The starting design was a 94-residue minibinder that laid its second and third helices against ferrous iron transport protein A from Actinomycetaceae. All structures and outcomes here were predicted by computer, and none was tested experimentally.

Target sequence: MRLCDCPIRTRIELTSVALPERSILRMQELGVRPGAHAVVTQHAGFGGLVLNIAGSRVAVDHRSARLIDADVIAAGSGGGVEASATAVAGR

Starting design: PTRLERILNRTQRRTRNFARRLKRKGELSREVRDLVDEFLEFIQILAQEFARELQKYKGQAGIQKRVLDEAEDMFEEMFQDFVRGARRIVRRNQ

A model of the two together, with the target as the first chain:
Amino acid sequence: MRLCDCPIRTRIELTSVALPERSILRMQELGVRPGAHAVVTQHAGFGGLVLNIAGSRVAVDHRSARLIDADVIAAGSGGGVEASATAVAGR
Amino acid sequence: PTRLERILNRTQRRTRNFARRLKRKGELSREVRDLVDEFLEFIQILAQEFARELQKYKGQAGIQKRVLDEAEDMFEEMFQDFVRGARRIVRRNQ
Repeated sequence: MRLCDCPIRTRIELTSVALPERSILRMQELGVRPGAHAVVTQHAGFGGLVLNIAGSRVAVDHRSARLIDADVIAAGSGGGVEASATAVAGR
Repeated sequence: PTRLERILNRTQRRTRNFARRLKRKGELSREVRDLVDEFLEFIQILAQEFARELQKYKGQAGIQKRVLDEAEDMFEEMFQDFVRGARRIVRRNQ
């Protein structure tokens, strides 16, 4: 799903960061890259959001949030064989 | 003040001016005030992110200029998103 649609207080894995070149390096330096784990801590009514990535707050503007894809990581329930496969993939 | 500080200060001033105009119209509800506070906090975080990037590229004026140009564009876009969000709340409360 798009990052802008991810629910708050939910662990996510970023799967795609299709940002224009002007933005992608800055975001990567903040930890916004495919494979990164984050928690959406805030949704703002103007479309921006705040992530926690590795203990740091990262502000994501509305346009960028529409261009980043993520999957919700199920807390302790979807972690059976799928969680083992994720660990084997070396993330 | 630095260029990044000028961009932030201008956006803060525009935000406060916009809220003042809504207040004069009787449209500065609690929901709009909360949005203003959220936006002011958000752009401070955003400014800190750009400040870190500028520090990383200290001594590389060409890269720093590109970073500041991106910041200026992004702050403008976010301000317009804020205005749209505020006006949406105003319409909902009518």

The binder's second helix set Leu35, Phe39 and Phe42 around Phe46 in a target loop, then ran across the target's strands to the helix bearing Arg26 and Glu29. The binder's third helix lay alongside, reaching target Arg22, Asp61 and Arg63. Each variant was compared with the parent sequence, meaning the best design up to that point.

The first variant changed methionine 78 to tryptophan in the third helix, where the methionine touched target Phe46 and Asp61. The predicted binding verdict was unfavorable. Tryptophan also reached target Ala59 and Val60, but binder Phe42 lost those same partners, suggesting that the big ring crowded its neighbor.

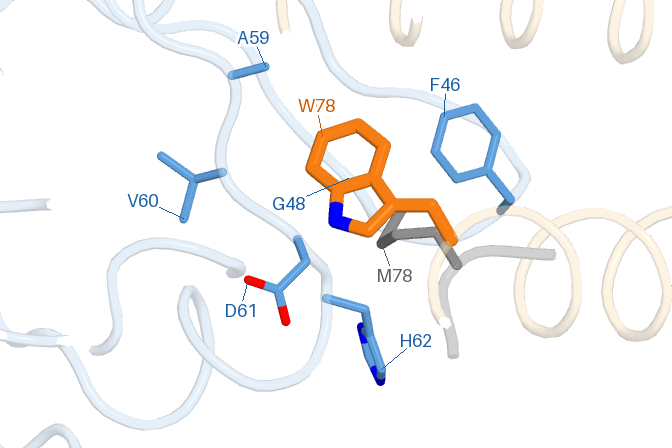
Methionine 78 to tryptophan, with the old side chain gray, the new one orange, and target residues including Phe46, Ala59 and Asp61 blue. Dashes in these pictures mark polar contacts in a single prediction; the text goes by what most predictions agree on, which may be fewer bonds.

Next came glutamate 49 to tyrosine in the second helix. The glutamate formed a salt bridge with target Arg26, lay against target Leu30, Val58 and Ala59, and hydrogen-bonded to the Ala59 backbone. The computed effect on binding was strongly unfavorable. No reliable pose emerged, perhaps because the ring could not fit where the target's helix met its strand.

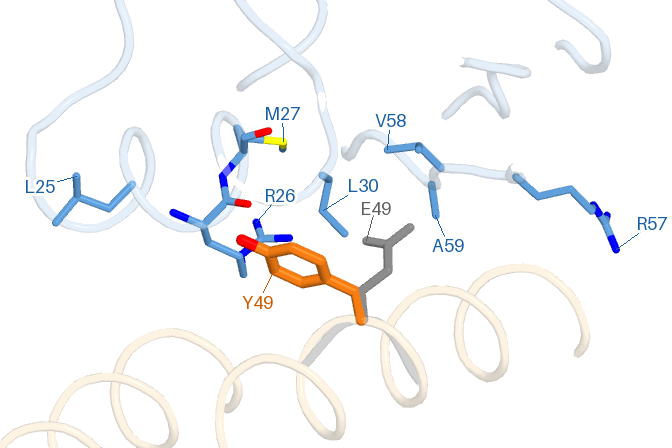
Glutamate 49 to tyrosine, overlaid on the parent's pose beside target Arg26, Leu30 and Ala59.

Changing leucine 35 to phenylalanine enlarged a second-helix residue resting on target Gly45 and Phe46. Versus the parent sequence, it was predicted to bind worse. The ring kept both partners, but binder Met78 lost target Phe46, and binder Lys56 sat less snugly against target Glu29. The extra bulk may have nudged the binder out of place.

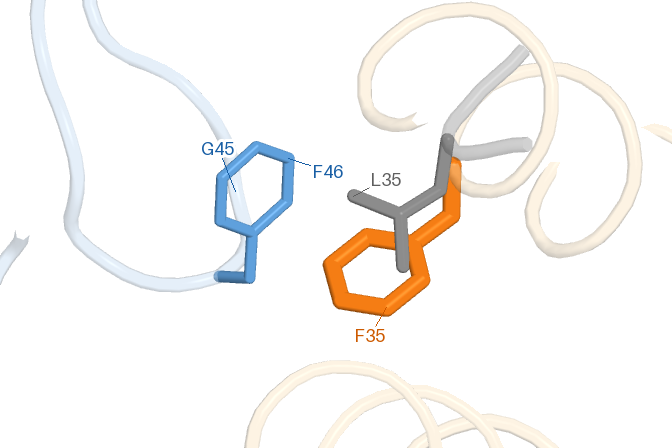
Leucine 35 to phenylalanine beside target Gly45 and Phe46.

Another second-helix edit, leucine 46 to phenylalanine, replaced a residue that only grazed target Arg26 and Ala59. Against the parent sequence, it lost on predicted affinity. The ring met target Ala59 and Asp61, but binder Glu49, Lys56 and Met78 each gave up some packing, apparently a poor trade.

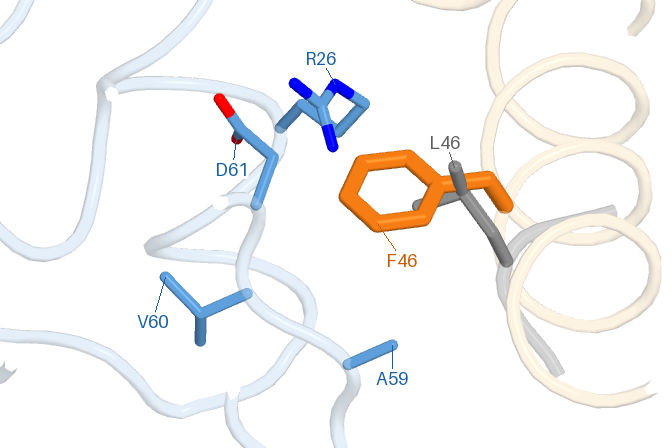
Leucine 46 to phenylalanine near target Arg26, Ala59 and Asp61.

Phenylalanine 42 to glutamate replaced a second-helix ring nestled among target Phe46, Gly48, Leu49, Ala59 and Val60. The modelled binding verdict was sharply unfavorable. The complex had no dependable pose, probably because a charge was costly to bury in this nonpolar patch.

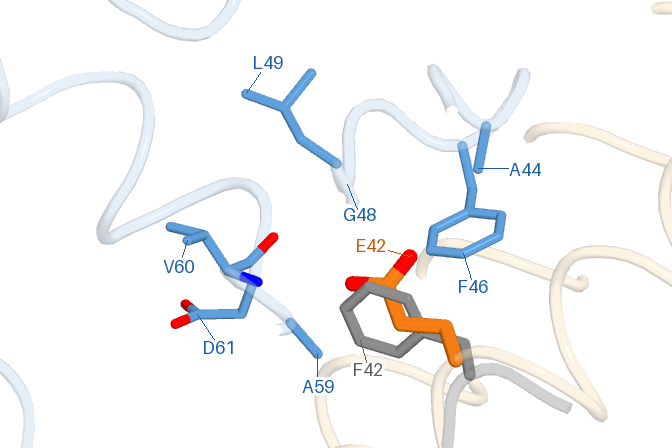
Phenylalanine 42 to glutamate among target Phe46, Leu49, Ala59 and Val60.

One turn along, isoleucine 45 to tryptophan altered a residue lying against target Arg57 and Ala59. The expected effect on binding was very unfavorable. The binder could not be placed with confidence, and the likeliest explanation was too little room over the strand.

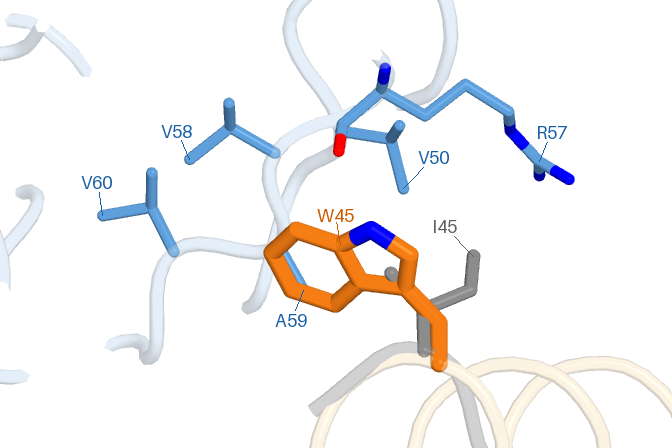
Isoleucine 45 to tryptophan, overlaid on the parent's pose near target Val50, Arg57 and Ala59.

Phenylalanine 42 to tyrosine added just a hydroxyl to the ring seated between target Phe46 and Val60. Versus the parent sequence, it was predicted to bind far worse. Tyrosine hydrogen-bonded to the backbone of target Val60 and Asp61 and touched target Val50, but lost packing with target Leu49 and Val60. The new bonds presumably did not repay the cost of burying a polar group.

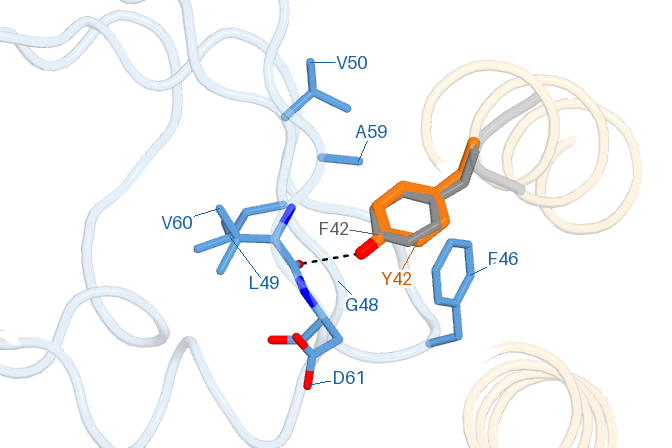
Phenylalanine 42 to tyrosine with target Phe46, Val50, Val60 and Asp61.

Glutamate 49 to valine removed the group that engaged target Arg26 and the Ala59 backbone. This variant lost heavily to the parent sequence on computed affinity. Valine touched only target Leu30, and binder Glu70, Met74 and Asp81 lost contacts too, suggesting that a polar link to the strand helped seat the whole binder.

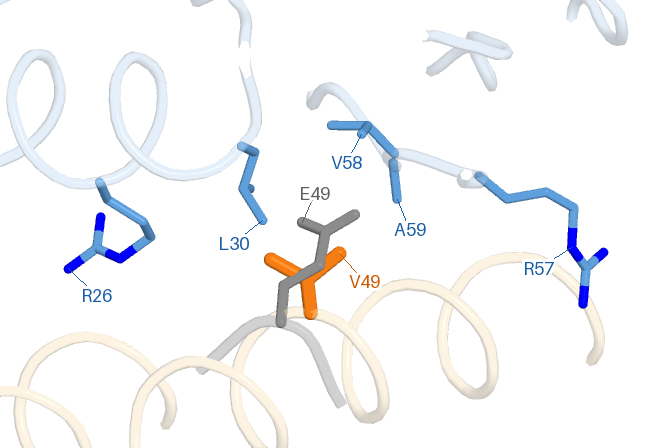
Glutamate 49 to valine near target Arg26, Leu30 and Ala59.

Glutamate 49 to aspartate shortened that same link to target Arg26 and Ala59 while keeping the charge. The predicted binding verdict was neutral, and the parent sequence stayed. Aspartate lost the salt bridge but retained target Leu30 and the Ala59 backbone bond, which hinted that the backbone bond mattered more.

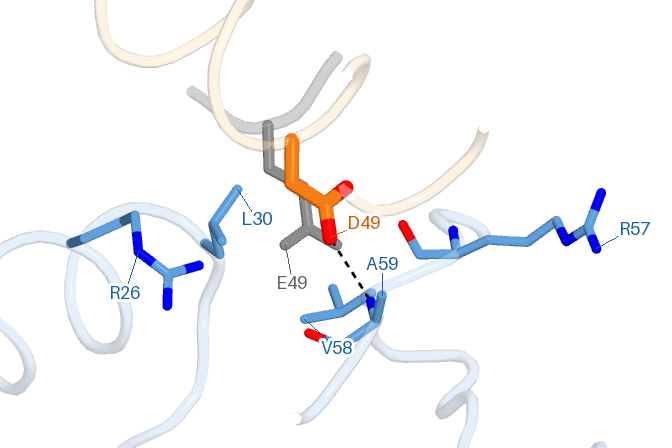
Glutamate 49 to aspartate near target Arg26, Leu30 and Ala59.

In the third helix, methionine 74 to alanine trimmed a side chain spanning target Arg26 and Asp61. The modelled effect on binding was unfavorable. Alanine made no lasting contact with the target and probably left a gap.

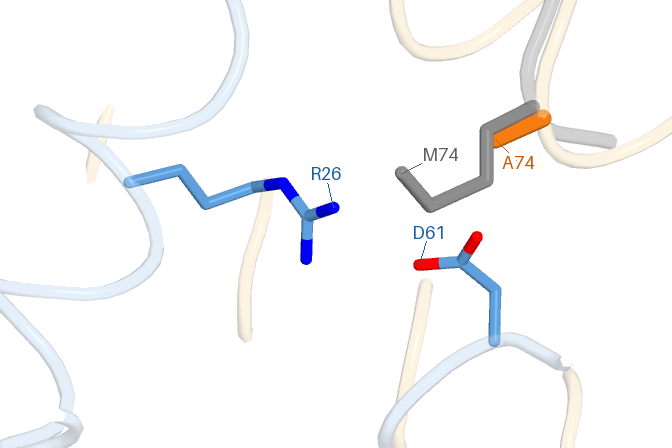
Methionine 74 to alanine with target Arg26 and Asp61.

Glutamate 49 to lysine reversed the charge of the residue bonded to target Arg26 and Ala59. Compared with the parent sequence, it was expected to bind much worse. Lysine touched target Leu30 and bonded to the backbone of target Arg57 instead of Ala59, while some third-helix contacts fell away. A long, positive side chain was likely a poor fit so near target Arg26.

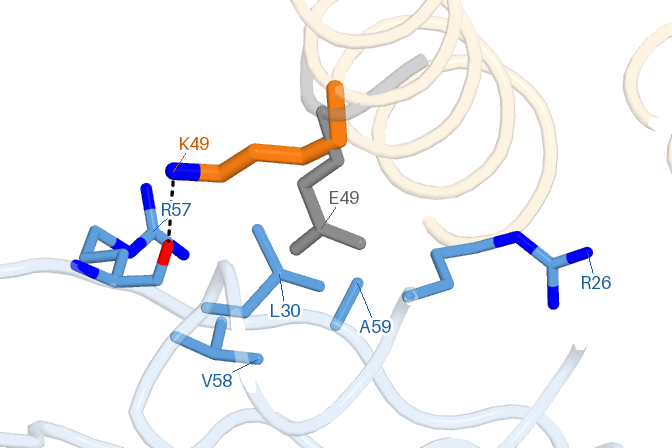
Glutamate 49 to lysine near target Arg26, Leu30 and Arg57.

Glutamate 53 to valine changed a second-helix residue that leaned on target Arg26 without forming a salt bridge. Against the parent sequence, it won on predicted affinity by a wide margin and was carried forward. Valine touched target Arg26 and Glu29, binder Tyr57 reached target Leu25, and binder Asp73 formed a salt bridge with target Arg22. Removing a negative charge near target Glu29 may have let the helices settle together.

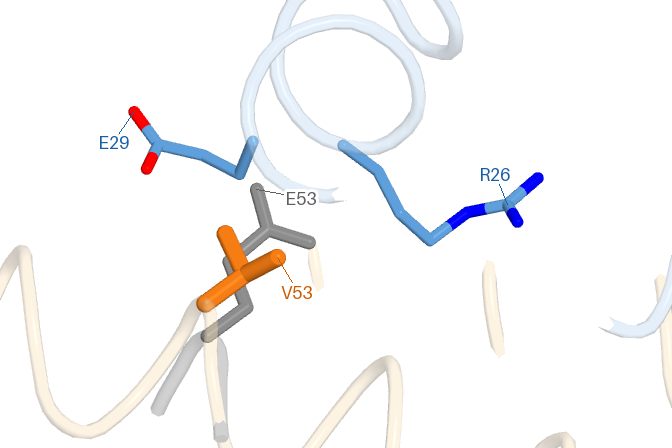
Glutamate 53 to valine beside target Arg26 and Glu29.

Glutamate 70 to asparagine followed in the third helix. In the new parent sequence, this glutamate touched target Arg22, hydrogen-bonded to target Ser23 and paired with target Arg26. The computed binding verdict was neutral, and the edit was not kept. Asparagine lay against target Arg22 and bonded to its backbone, while binder Asp73 lost its salt bridge. Added packing along the second helix may have offset the losses.

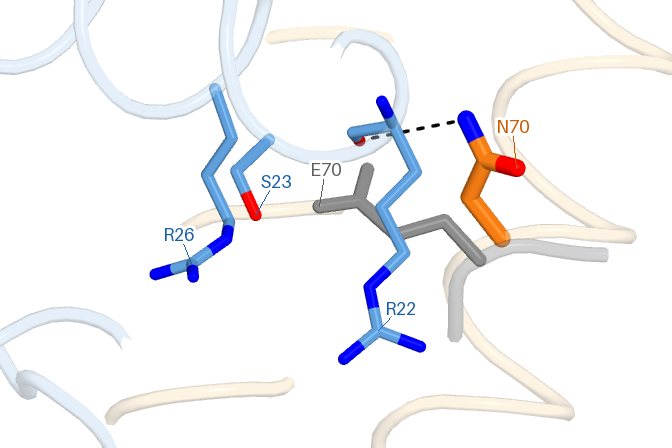
Glutamate 70 to asparagine with target Arg22, Ser23 and Arg26.

Leucine 35 to serine put a small polar residue where leucine had covered target Gly45 and Phe46. The predicted effect on binding was strongly unfavorable. Serine held no stable contact with the target. Taken with the phenylalanine variant, this suggested that the loop needed a medium-sized hydrophobic partner here.

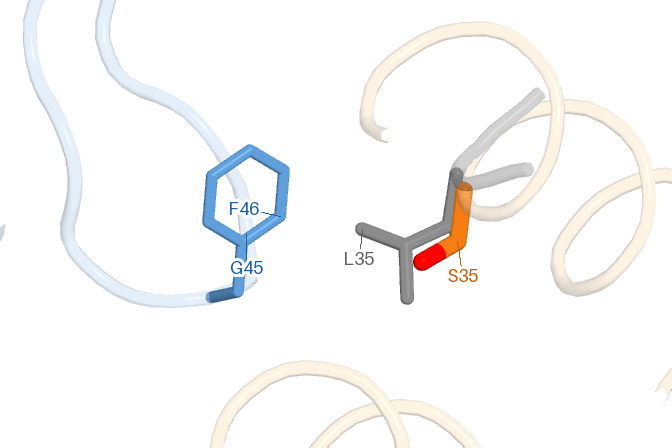
Leucine 35 to serine beside target Gly45 and Phe46.

Glutamate 49 to asparagine put a shorter, neutral amide in place of the acid that engaged target Arg26 and Ala59. Versus the parent sequence, it was predicted to bind better, and it was carried forward alongside Val53. Asparagine gave up the salt bridge, kept target Leu30, and hydrogen-bonded to the backbone of target Arg57 and Ala59. An amide can both donate and accept hydrogen bonds, which probably suited the exposed strand backbone.

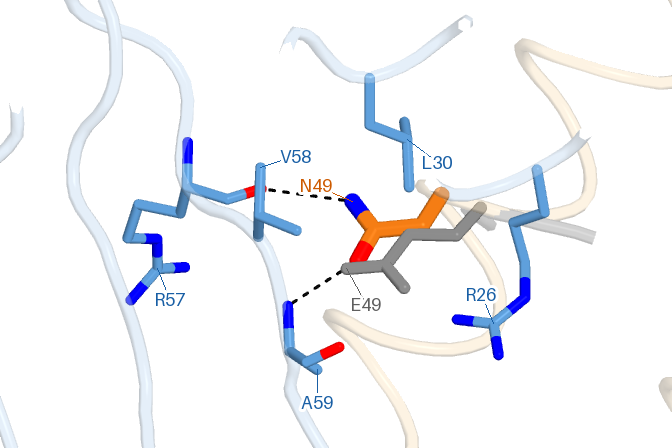
Glutamate 49 to asparagine near target Leu30, Arg57 and Ala59.

Farther along the second helix, tyrosine 57 to lysine replaced a ring that touched target Leu25 and Glu29 and hydrogen-bonded to the latter. The variant roughly tied with the parent sequence on modelled affinity, so tyrosine stayed. Lysine kept both neighbors and swapped the hydrogen bond for a salt bridge, apparently an even exchange.

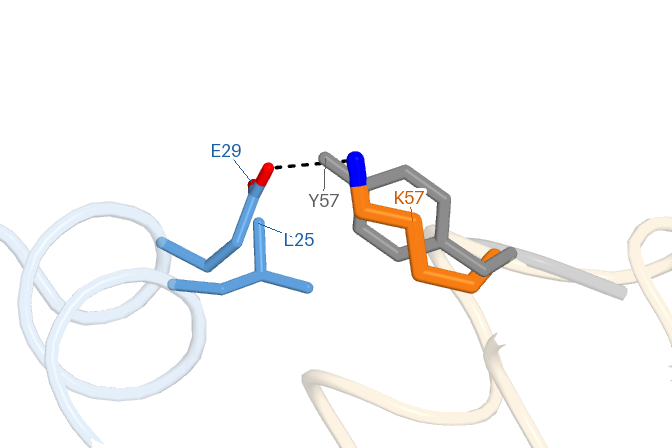
Tyrosine 57 to lysine beside target Leu25 and Glu29.

The best design overall combined glutamate 53 to valine with glutamate 49 to asparagine. It was predicted to bind far better than the starting design, and its interface was modelled with confidence.

Final design: PTRLERILNRTQRRTRNFARRLKRKGELSREVRDLVDEFLEFIQILAQNFARVLQKYKGQAGIQKRVLDEAEDMFEEMFQDFVRGARRIVRRNQ

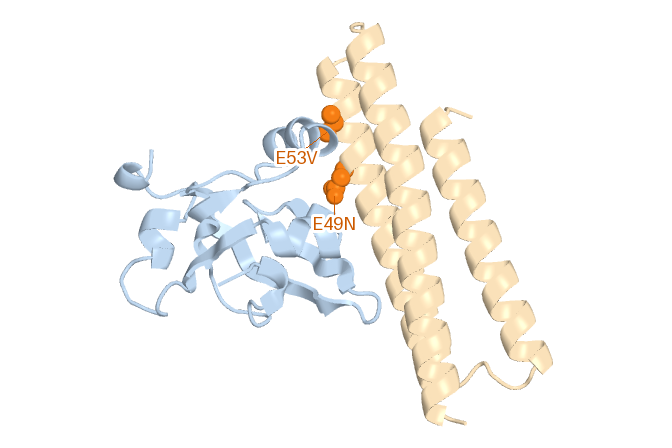
The final complex, with the target pale blue, the binder pale orange, and the edited side chains Val53 and Asn49 as orange spheres.

Across the series, the predictions favored a closely fitted hydrophobic cluster around the target's Phe46 loop and nearby strands. On the binder, that meant leucine at 35, phenylalanine at 42, isoleucine at 45, leucine at 46 and methionine at 78, with methionine at 74 long enough to reach target Asp61. They also favored a compact polar residue at binder position 49 that bonded to the target's Ala59 backbone, with asparagine the best tried, and a small nonpolar valine at 53 facing the target's helix. Binder positions 57 and 70 each tolerated the polar replacement tested.

The things to avoid, by these predictions, were bigger rings at binder positions 35, 45, 46 and 78, polar groups at 35 or 42, a cut to alanine at 74, and an aromatic, nonpolar or positively charged side chain at 49.